# Designing a minibinder against a SusC/RagA outer membrane protein

The target is a TonB-linked outer membrane protein of the SusC/RagA family from Sphingobacterium, possibly a single domain of it.

Target sequence: MILRNPIFYILILTHISCNSANNFYQGKVLDENDKPIQGVTIFEEERKNSSTATTDSTGYFRLPRSPEWLGNLIFIKEGFKPDTIPSVRSQAGERIKYYFIENDTTVVRLKYAVADMLIGLNVRHFPIMDSTNFDNFENSGEPDTQGFLKRIKFDPKCKDAMNFRLHYKIPFSENFAAIVVSYQCGANELFTTLITVNKENKIIDKLDIAYDEVAESAFGKTSKIEKDKITVTSSNWMEEKPIFKDETYVLERNGKFKYKAQL

Starting binder sequence: MSEARRELIRQARRVMKKVYPASLQYEADGDEDEDFEREFREFMRESKREMERLYEEFLEELEKGADEEDLKNLRILKYWMKQFEDY

Backbone model:
């Protein structure tokens, strides 16, 4: 019986496997945390009538390969930076090496469009006074509904941090973003932190610029942010005369905060 | 000191934590803008009323008896109340 012949089944499987692997682009698209991205649109650059593909829930895509096309693939998704990836590697005088082939999964990693997540965020100009506290923080910052802080791996002071809010941007530099955020540690502590983030969406440094607590309502921080220095003032209200302590910082060109000892 | 008295002191601290920076700003810039001076004086009168309420409630609580911490906090409240004499 032909259908039960193991040689016949082997030939059918071998024939299917010998099909040209270069008829389609195949690959996976992941985010910066190696999680699959669904709904990424892929197409051949500068092809007027190029077909498109969309990634599935595992980040997999399959796109028909135009015959003799050796150009770039474009990867687009809202909330991510568009990316342009060569479909081949070509060196002078050598064989063309194809990417996105069957049986050799090419992985593309898209970066979050950090600038797009911050478009609606208020910009403040020097001098800035920050006195964020439990009475005002909801009016001065918006909930981080897009998960910006999680995507840049912000590390809060406590494991149970909650109520993350984005407050404003400060135009310190073209080379990094400077963003003021707040969060709670439990019901009684509110931290306000100035963070610096590079163009690759990584945190460079952070500085606490305000603090409020309602367990005693006695301790706090406020700050004055100027182009050439940041003054953080800690307060203690346990006694009739408050005790204030100033700490001065400079934000360096590399995005790091440097403590300046007082004279 | 009872929790009711602790809450009154916490509320008084919250008032003073707002009053102190506003007073510094007024000392720096208060004469330059009639609208700013009016807003500042209204803020101080409102803050005074709140501190007076807190002080009266604290005194009522002390009718039940006072320990050393209560007397210290009464001294603190009296000191803060003096900041509002002219409002």
């Amino acid at each position: 019986m032909i259908l039960r012949n193991p040689i016949f089944y082997i030939l059918i499987l071998t024939h299917i496997s010998c099909n040209s692997a270069n008829n389609f682009y195949q690959g996976k698209v992941l985010d910066e945390n190696d999680k699959p991205i669904q709904g990424v649109t892929i197409f051949e650059e500068e092809r007027k009538n190029s077909s498109t593909a969309t990634t599935d829930s595992t980040g997999y895509f399959r796109l028909p390969r135009s015959p003799e096309w050796l150009g770039n693939l474009i990867f687009i998704k809202e909330g991510f930076k568009p990316d342009t990836i060569p479909s081949v590697r070509s060196q002078a005088g050598e064989r063309i090496k194809y990417y996105f082939i069957e049986n050799d999964t090419t992985v593309v990693r898209l970066k979050y469009a950090v600038a797009d997540m911050l478009i609606g965020l208020n910009v403040r100009h020097f001098p800035i006074m920050d006195s964020t506290n439990f009475d005002n923080f909801e009016n001065s910052g918006e909930p981080d509904t897009q998960g910006f802080l999680k995507r840049i791996k912000f590390d809060p002071k406590c494991k149970d941090a909650m109520n993350f809010r984005l407050h404003y941007k400060i135009p310190f530099s073209e080379n990094f973003a400077a963003i003021v955020v707040s969060y709670q540690c439990g019901a009684n502590e509110l931290f306000t932190t100035l963070i610096t983030v590079n163009k690759e969406n990584k945190i460079i440094d952070k500085l606490d610029i305000a603090y409020d607590e309602v367990a005693e309502s006695a301790f706090g921080k406020t700050s004055k942010i100027e182009k050439d220095k940041i003054t953080v003032t800690s307060s203690n209200w346990m006694e009739e005369k408050p005790i204030f302590k100033d700490e001065t910082y400079v934000l360096e060109r590399n995005g790091k905060f440097k403590y300046k000892a007082q004279l | 000191m009872s929790e009711a008295r602790r809450e009154l002191i916490r509320q008084a601290r919250r008032v003073m934590k707002k009053v102190y920076p506003a007073s510094l700003q007024y000392e720096a810039d208060g004469d330059e803008d009639e609208d700013f001076e009016r807003e500042f004086r209204e803020f101080m009168r409102e803050s005074k009323r709140e501190m007076e309420r807190l002080y009266e409630e604290f005194l009522e609580e002390l009718e039940k008896g006072a320990d050393e911490e209560d007397l210290k906090n009464l001294r603190i409240l009296k000191y803060w109340m003096k900041q509002f004499e002219d409002y």

All structures and binding effects here are predictions from computer-generated interfaces, and none is measured.

## Design 1

The starting binder, the first parent, receives valine in place of Pro21, leucine in place of Phe36 and phenylalanine in place of Trp80. Pro21 (helix 1) and Phe36 (helix 2) have no lasting contact with the target. Trp80 (helix 3) lies against the target's Glu240 and hydrogen-bonds to its backbone.

The binder with these changes is predicted to outbind its parent and becomes the new parent. Val21 meets the target's Ser131, Leu36 stays clear, and Phe80 only brushes Trp237 and Glu240. The binder's Lys17 gains hydrogen bonds to the target backbone at Glu213 and Phe219. Removing a proline may let helix 1 sit better, but the changes arrive together and none can be credited alone.

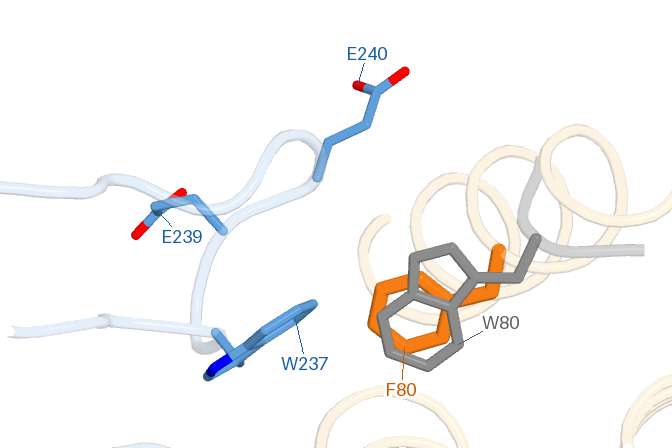
Phenylalanine in place of Trp80 near the target's Trp237, Glu239 and Glu240, with the old side chain gray, the new one orange and target residues blue. The close-ups each come from a single predicted structure, whose polar contacts are dashed; some don't hold up in repeat predictions, and the text doesn't count them.

## Design 2

Asparagine goes in place of Arg13, arginine in place of Lys17 and isoleucine in place of Lys72. On helix 1, Arg13 forms a salt bridge and a backbone hydrogen bond with the target's Glu216 and rests against Ser217, Ala218 and Trp237. Lys17 pairs with the target's Asp212 alongside its backbone bonds. On helix 3, Lys72 pairs with the target's Glu239.

These changes produce far weaker predicted binding, and the parent stays. The model finds no reliable placement for the binder, so new contacts cannot be read. Losing positive charge opposite an acidic surface is a plausible cause, though the damage cannot be assigned to one position.

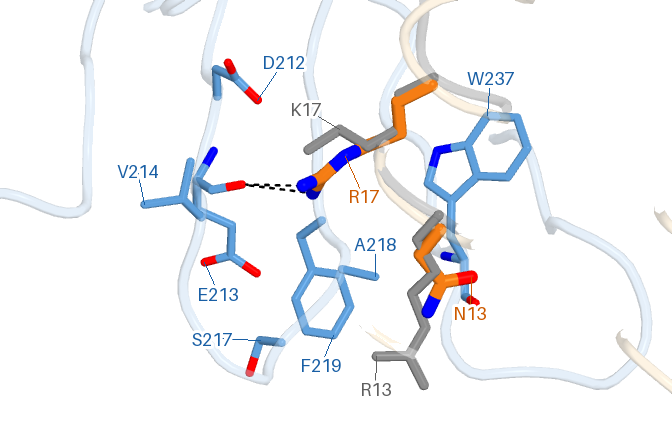
Arginine in place of Lys17 and asparagine in place of Arg13, with target residues including Asp212, Ser217 and Trp237.

## Design 3

Proline goes in place of Asp31, a binder loop residue that does not engage the target.

The variant is expected to be about as able to bind as the parent, which is kept. Pro31 makes no contact either. Loops often accommodate proline's rigid backbone, and any stiffening here seems to matter little to the interface.

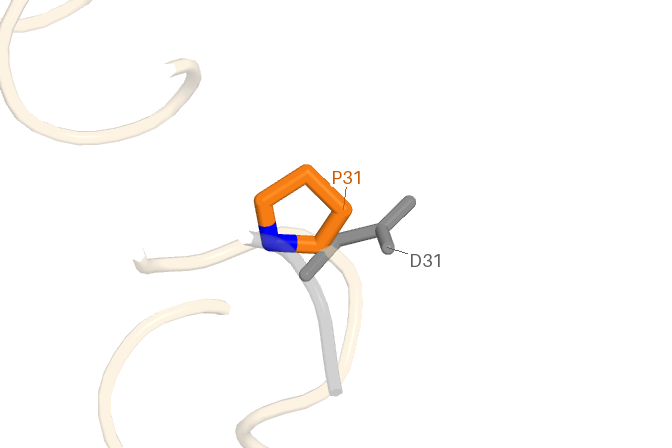
Proline in place of Asp31, with no target residue near enough to draw.

## Design 4

Phenylalanine goes in place of Ala28 on helix 1, and arginine in place of Glu52 on helix 2. Neither original residue holds a contact with the target.

In the model, the pair appears to improve binding, and this design becomes the parent. Phe28 settles against the target's Pro127, Ile128, Met129 and Lys224, while Arg52 remains off the interface. The ring probably helps by covering a largely nonpolar patch beyond alanine's reach, although Arg52 could contribute by making the binder less negative.

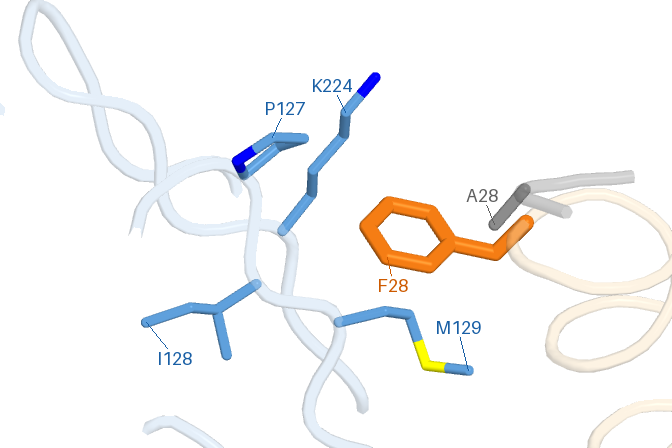
Phenylalanine in place of Ala28, beside the target's Pro127, Ile128, Met129 and Lys224.

## Design 5

Arginine goes in place of Gln25, a helix 1 residue that leans on the target's Met129 and hydrogen-bonds to Ser131.

The binder with Arg25 roughly matches the parent in predicted binding and is not carried forward. It keeps the Met129 contact but loses the hydrogen bond, and the binder's Arg13 slips off the target's Met238. The bond to Ser131 seems dispensable, at least when a long side chain still covers Met129.

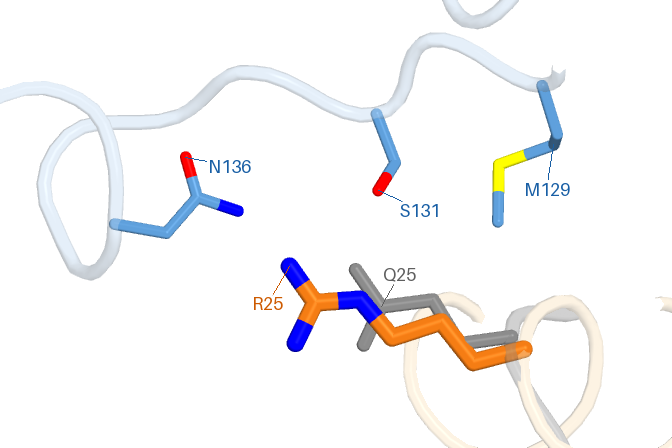
Arginine in place of Gln25, near the target's Met129, Ser131 and Asn136.

## Design 6

Leucine goes in place of Phe28, whose ring covers the target's Pro127, Ile128, Met129 and Lys224.

The change produces weaker computed binding, so Phe28 stays. Leu28 only grazes Pro127 and Met129, and a new hydrogen bond from the binder's Arg13 to the target's Trp237 backbone does not compensate. Nonpolar character alone seems insufficient: the patch apparently needs the reach and broad face of a ring. This supports a real role for Phe28 in Design 4.

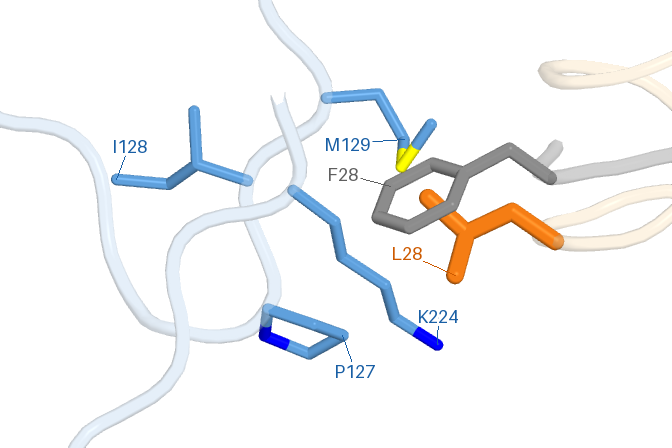
Leucine in place of Phe28, beside the target's Pro127, Ile128, Met129 and Lys224.

## Design 7

Alanine goes in place of Arg13, which binds the target's Glu216 through both side chain and backbone and lies along Ser217, Ala218, Trp237 and Met238.

The variant is predicted to be less able to bind, and the parent is retained. Ala13 makes only glancing contact with Ser217 and Trp237. Elsewhere, the binder's Lys72 loses its salt bridge to Glu239 and Phe28 leaves Lys224. Arg13 may therefore help position the whole binder as well as supplying charge.

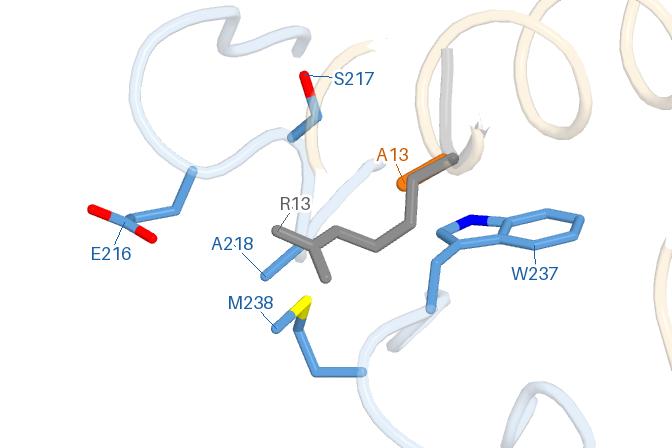
Alanine in place of Arg13, with the target's Glu216, Ser217, Ala218, Trp237 and Met238.

## Design 8

Histidine goes in place of Arg14 and leucine in place of Met16, both on helix 1. Arg14 forms salt bridges with the target's Asp135 and Asp212, and Met16 rests on Trp237.

Together the changes appear to have little effect on modelled binding, and neither is kept. His14 hydrogen-bonds to Asp135, and Leu16 takes over the Trp237 contact. The binder's Lys18 loses its salt bridge to Asp135, while Arg10 gains contacts with the target's Ala215 and Ser217. Those gains may offset the losses, or the lost salt bridges may be worth little.

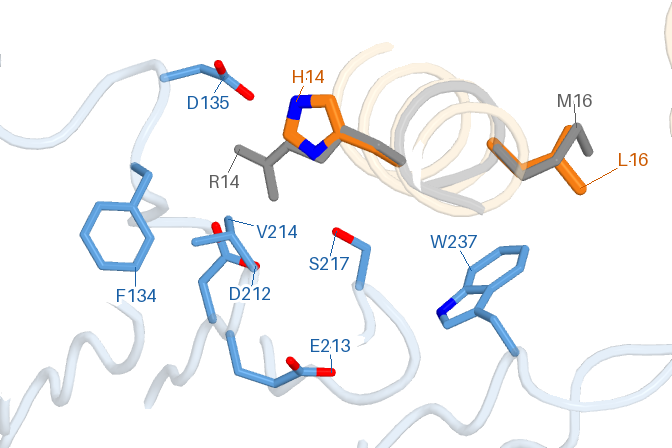
Histidine in place of Arg14 and leucine in place of Met16, with target residues including Asp135, Asp212 and Trp237.

## Design 9

Alanine goes in place of Tyr20, a helix 1 residue that lies against the target's aromatic Trp237 and Phe244.

The binder with Ala20 falls far short of the parent in predicted binding and is set aside. Ala20 still touches Trp237 but no longer reaches Phe244. The binder's Leu24 also loses Thr222, and Gln25 loses its bond to Ser131. New Trp237 contacts from the binder's Arg13 and Phe80 do not rescue it. Removing the ring probably leaves a gap in the nonpolar center of the interface.

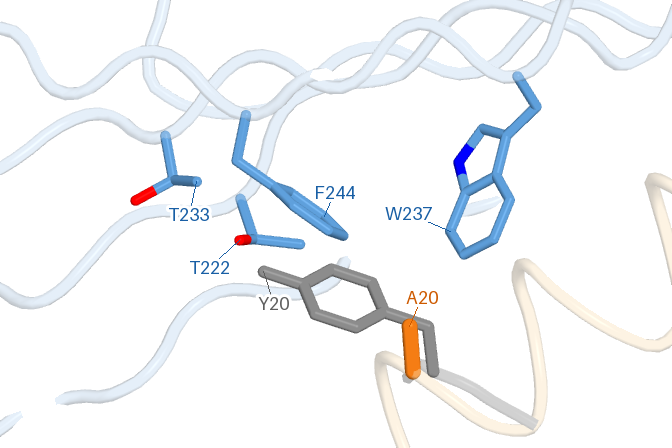
Alanine in place of Tyr20, near the target's Thr222, Thr233, Trp237 and Phe244.

## Design 10

Leucine goes in place of Arg13 and glutamate in place of Lys18, both on helix 1. These residues form salt bridges with the target's Glu216 and Asp135, respectively.

The result is much weaker predicted binding, and the parent stands. No trustworthy bound arrangement emerges. Leucine cannot pair with Glu216, and Glu18 would likely repel Asp135, but their separate costs are unknown.

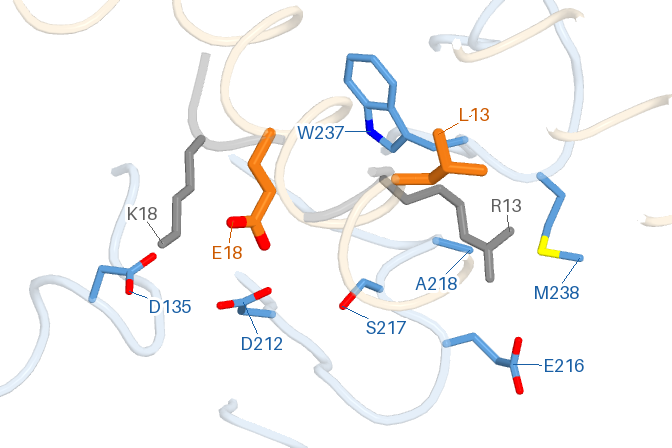
Leucine in place of Arg13 and glutamate in place of Lys18, overlaid on the parent's pose with target residues including Asp135, Glu216 and Trp237.

## Design 11

Tyrosine goes in place of both Arg13, the partner of the target's Glu216, and Arg14, the partner of Asp135 and Asp212.

The variant is expected to be less able to bind and is not adopted. Tyr13 lies against the target's Trp237, Met238 and Glu239 but abandons Glu216. Tyr14 hydrogen-bonds to Asp212 and touches Val214. The binder's Lys72 and Ile76 both lose Glu239. Aromatic packing seems a poor substitute for charge pairing here, and Design 7 suggests that losing Arg13 could be enough to explain the decline.

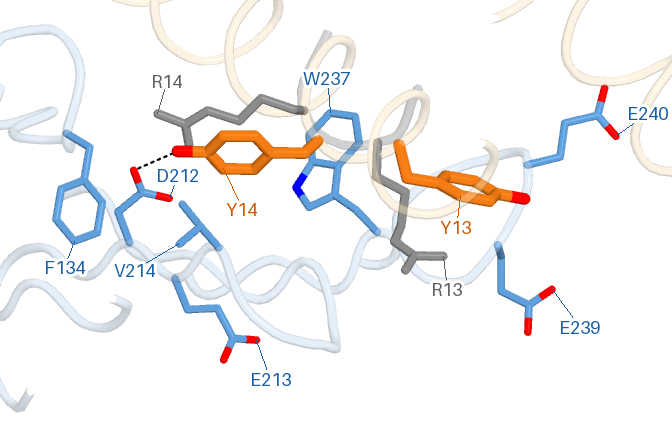
Tyrosines in place of Arg13 and Arg14, with target residues including Asp212, Val214, Trp237 and Glu239.

## Design 12

Lysine goes in place of Arg13, which holds the target's Glu216, and valine in place of Gln25, which contacts Met129 and Ser131.

In the model, these changes appear to impair binding severely, so the parent remains. Lys13 touches Ser217 and bonds to the Trp237 backbone but does not engage Glu216. Val25 keeps only Met129. A positive charge alone may not reproduce the reach and hydrogen bonding of arginine's guanidinium group, although valine, which suits helices poorly, may share the blame.

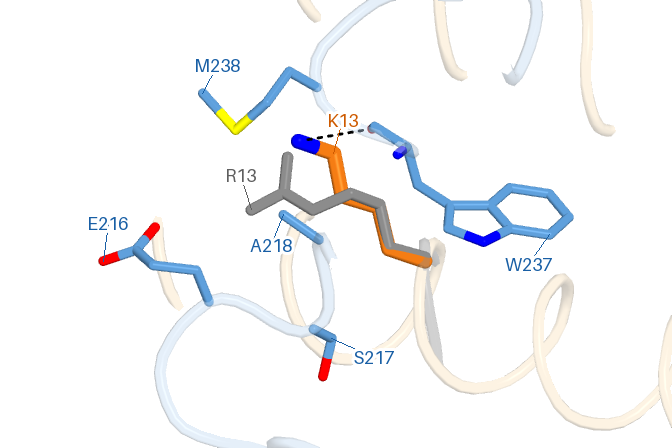
Lysine in place of Arg13, with the target's Glu216, Ser217, Ala218, Trp237 and Met238.

## Design 13

Methionine goes in place of Arg14, the binder residue bridging the target's Asp135 and Asp212.

The binder with Met14 is predicted to perform about as well as the parent, which is kept. Met14 merely skims Ser217, and the binder's Arg10 picks up Ala215. As in Design 8, the salt bridges from position 14 seem expendable, perhaps because Lys17 still pairs with Asp212.

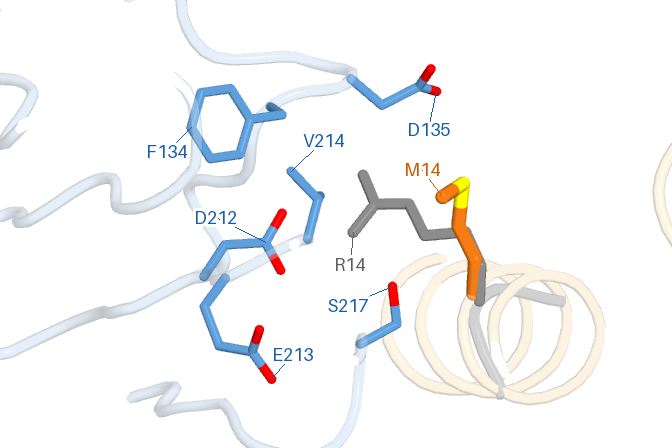
Methionine in place of Arg14, with target residues including Asp135, Asp212 and Ser217.

## Design 14

Glutamine goes in place of Arg13, the residue that grips the target's Glu216 and lies along Trp237 and Met238.

This single change produces far weaker computed binding and is not kept. Like Lys13, Gln13 touches Ser217 and bonds to the Trp237 backbone while missing Glu216. That loss is shared by every replacement whose contacts can be read, making it the likely cause. The contacts do not explain why glutamine fares worse than alanine.

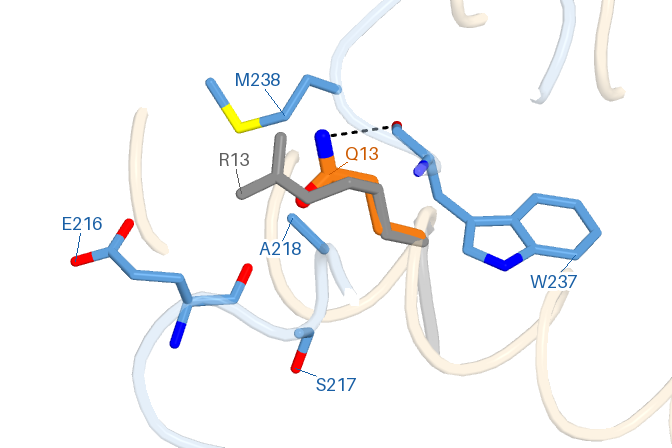
Glutamine in place of Arg13, with the target's Glu216, Ser217, Ala218, Trp237 and Met238.

## Design 15

Lysine goes in place of Arg10, a helix 1 residue resting against the target's Glu216.

The variant is expected to be about equally able to bind, and the parent is unchanged. Lys10 lies against Ala215 and Glu216 and hydrogen-bonds to the Ala215 backbone. Either long, positive side chain seems to serve here.

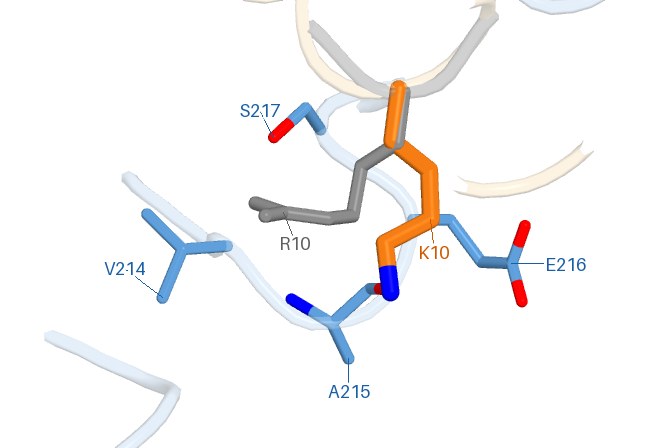
Lysine in place of Arg10, near the target's Val214, Ala215, Glu216 and Ser217.

## Design 16

Methionine goes in place of Ile9, a helix 1 residue with no sustained target contact.

The change appears to improve predicted binding and is adopted. Met9 does not engage the target either. The binder's Arg10, Arg14 and Arg75 gain packing against the target's Ala215, Val214 and Glu240, respectively, while Arg13 loses Ala218 and Tyr79 loses Glu240. A subtle shift of the helices is possible, but the contacts offer no clear explanation.

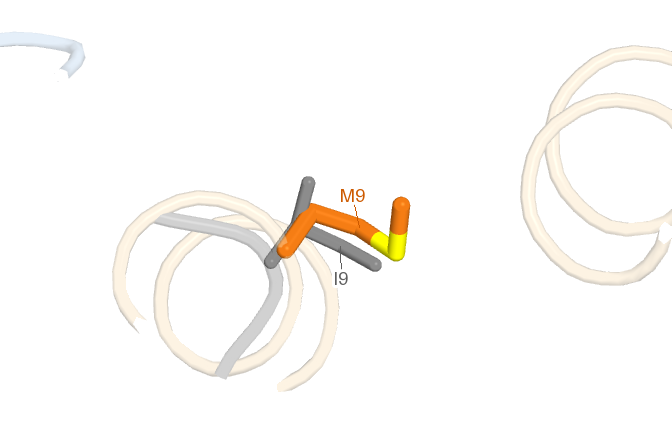
Methionine in place of Ile9, with no target residue near enough to draw.

## What the target wants

Design 16 is the best overall, with a confidently modelled interface and far better predicted binding than the starting binder. It carries Val21, Leu36 and Phe80 from Design 1, Phe28 and Arg52 from Design 4, and Met9.

Final binder sequence: MSEARRELMRQARRVMKKVYVASLQYEFDGDEDEDLEREFREFMRESKREMRRLYEEFLEELEKGADEEDLKNLRILKYFMKQFEDY

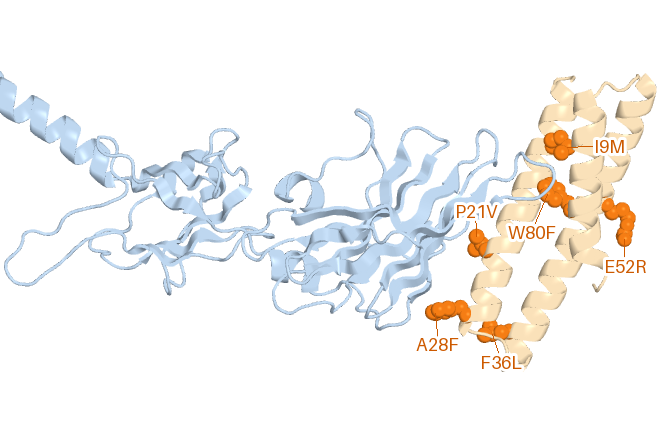
The final complex, with the target pale blue, the binder pale orange and side chains that differ from the start as orange spheres.

The predictions favor an interface carried mainly by helix 1. They call for arginine at position 13 to hold the target's Glu216, a large aromatic residue such as tyrosine at 20 against Trp237 and Phe244, and phenylalanine at 28 over Pro127, Ile128 and Met129.

Around these, the modelled interface pairs positive binder residues with target acids: Lys17 with Asp212, Lys18 with Asp135, Lys72 with Glu239 and Arg75 with Glu240. None is tested alone, so their individual worth is uncertain. Binder positions 10, 14, 16, 25 and 31 each tolerate at least one alternative.

The predictions argue against replacing Arg13, even with lysine, and against shrinking the rings at 20 and 28. More tentatively, they warn against removing or reversing several positive charges that face this acidic surface.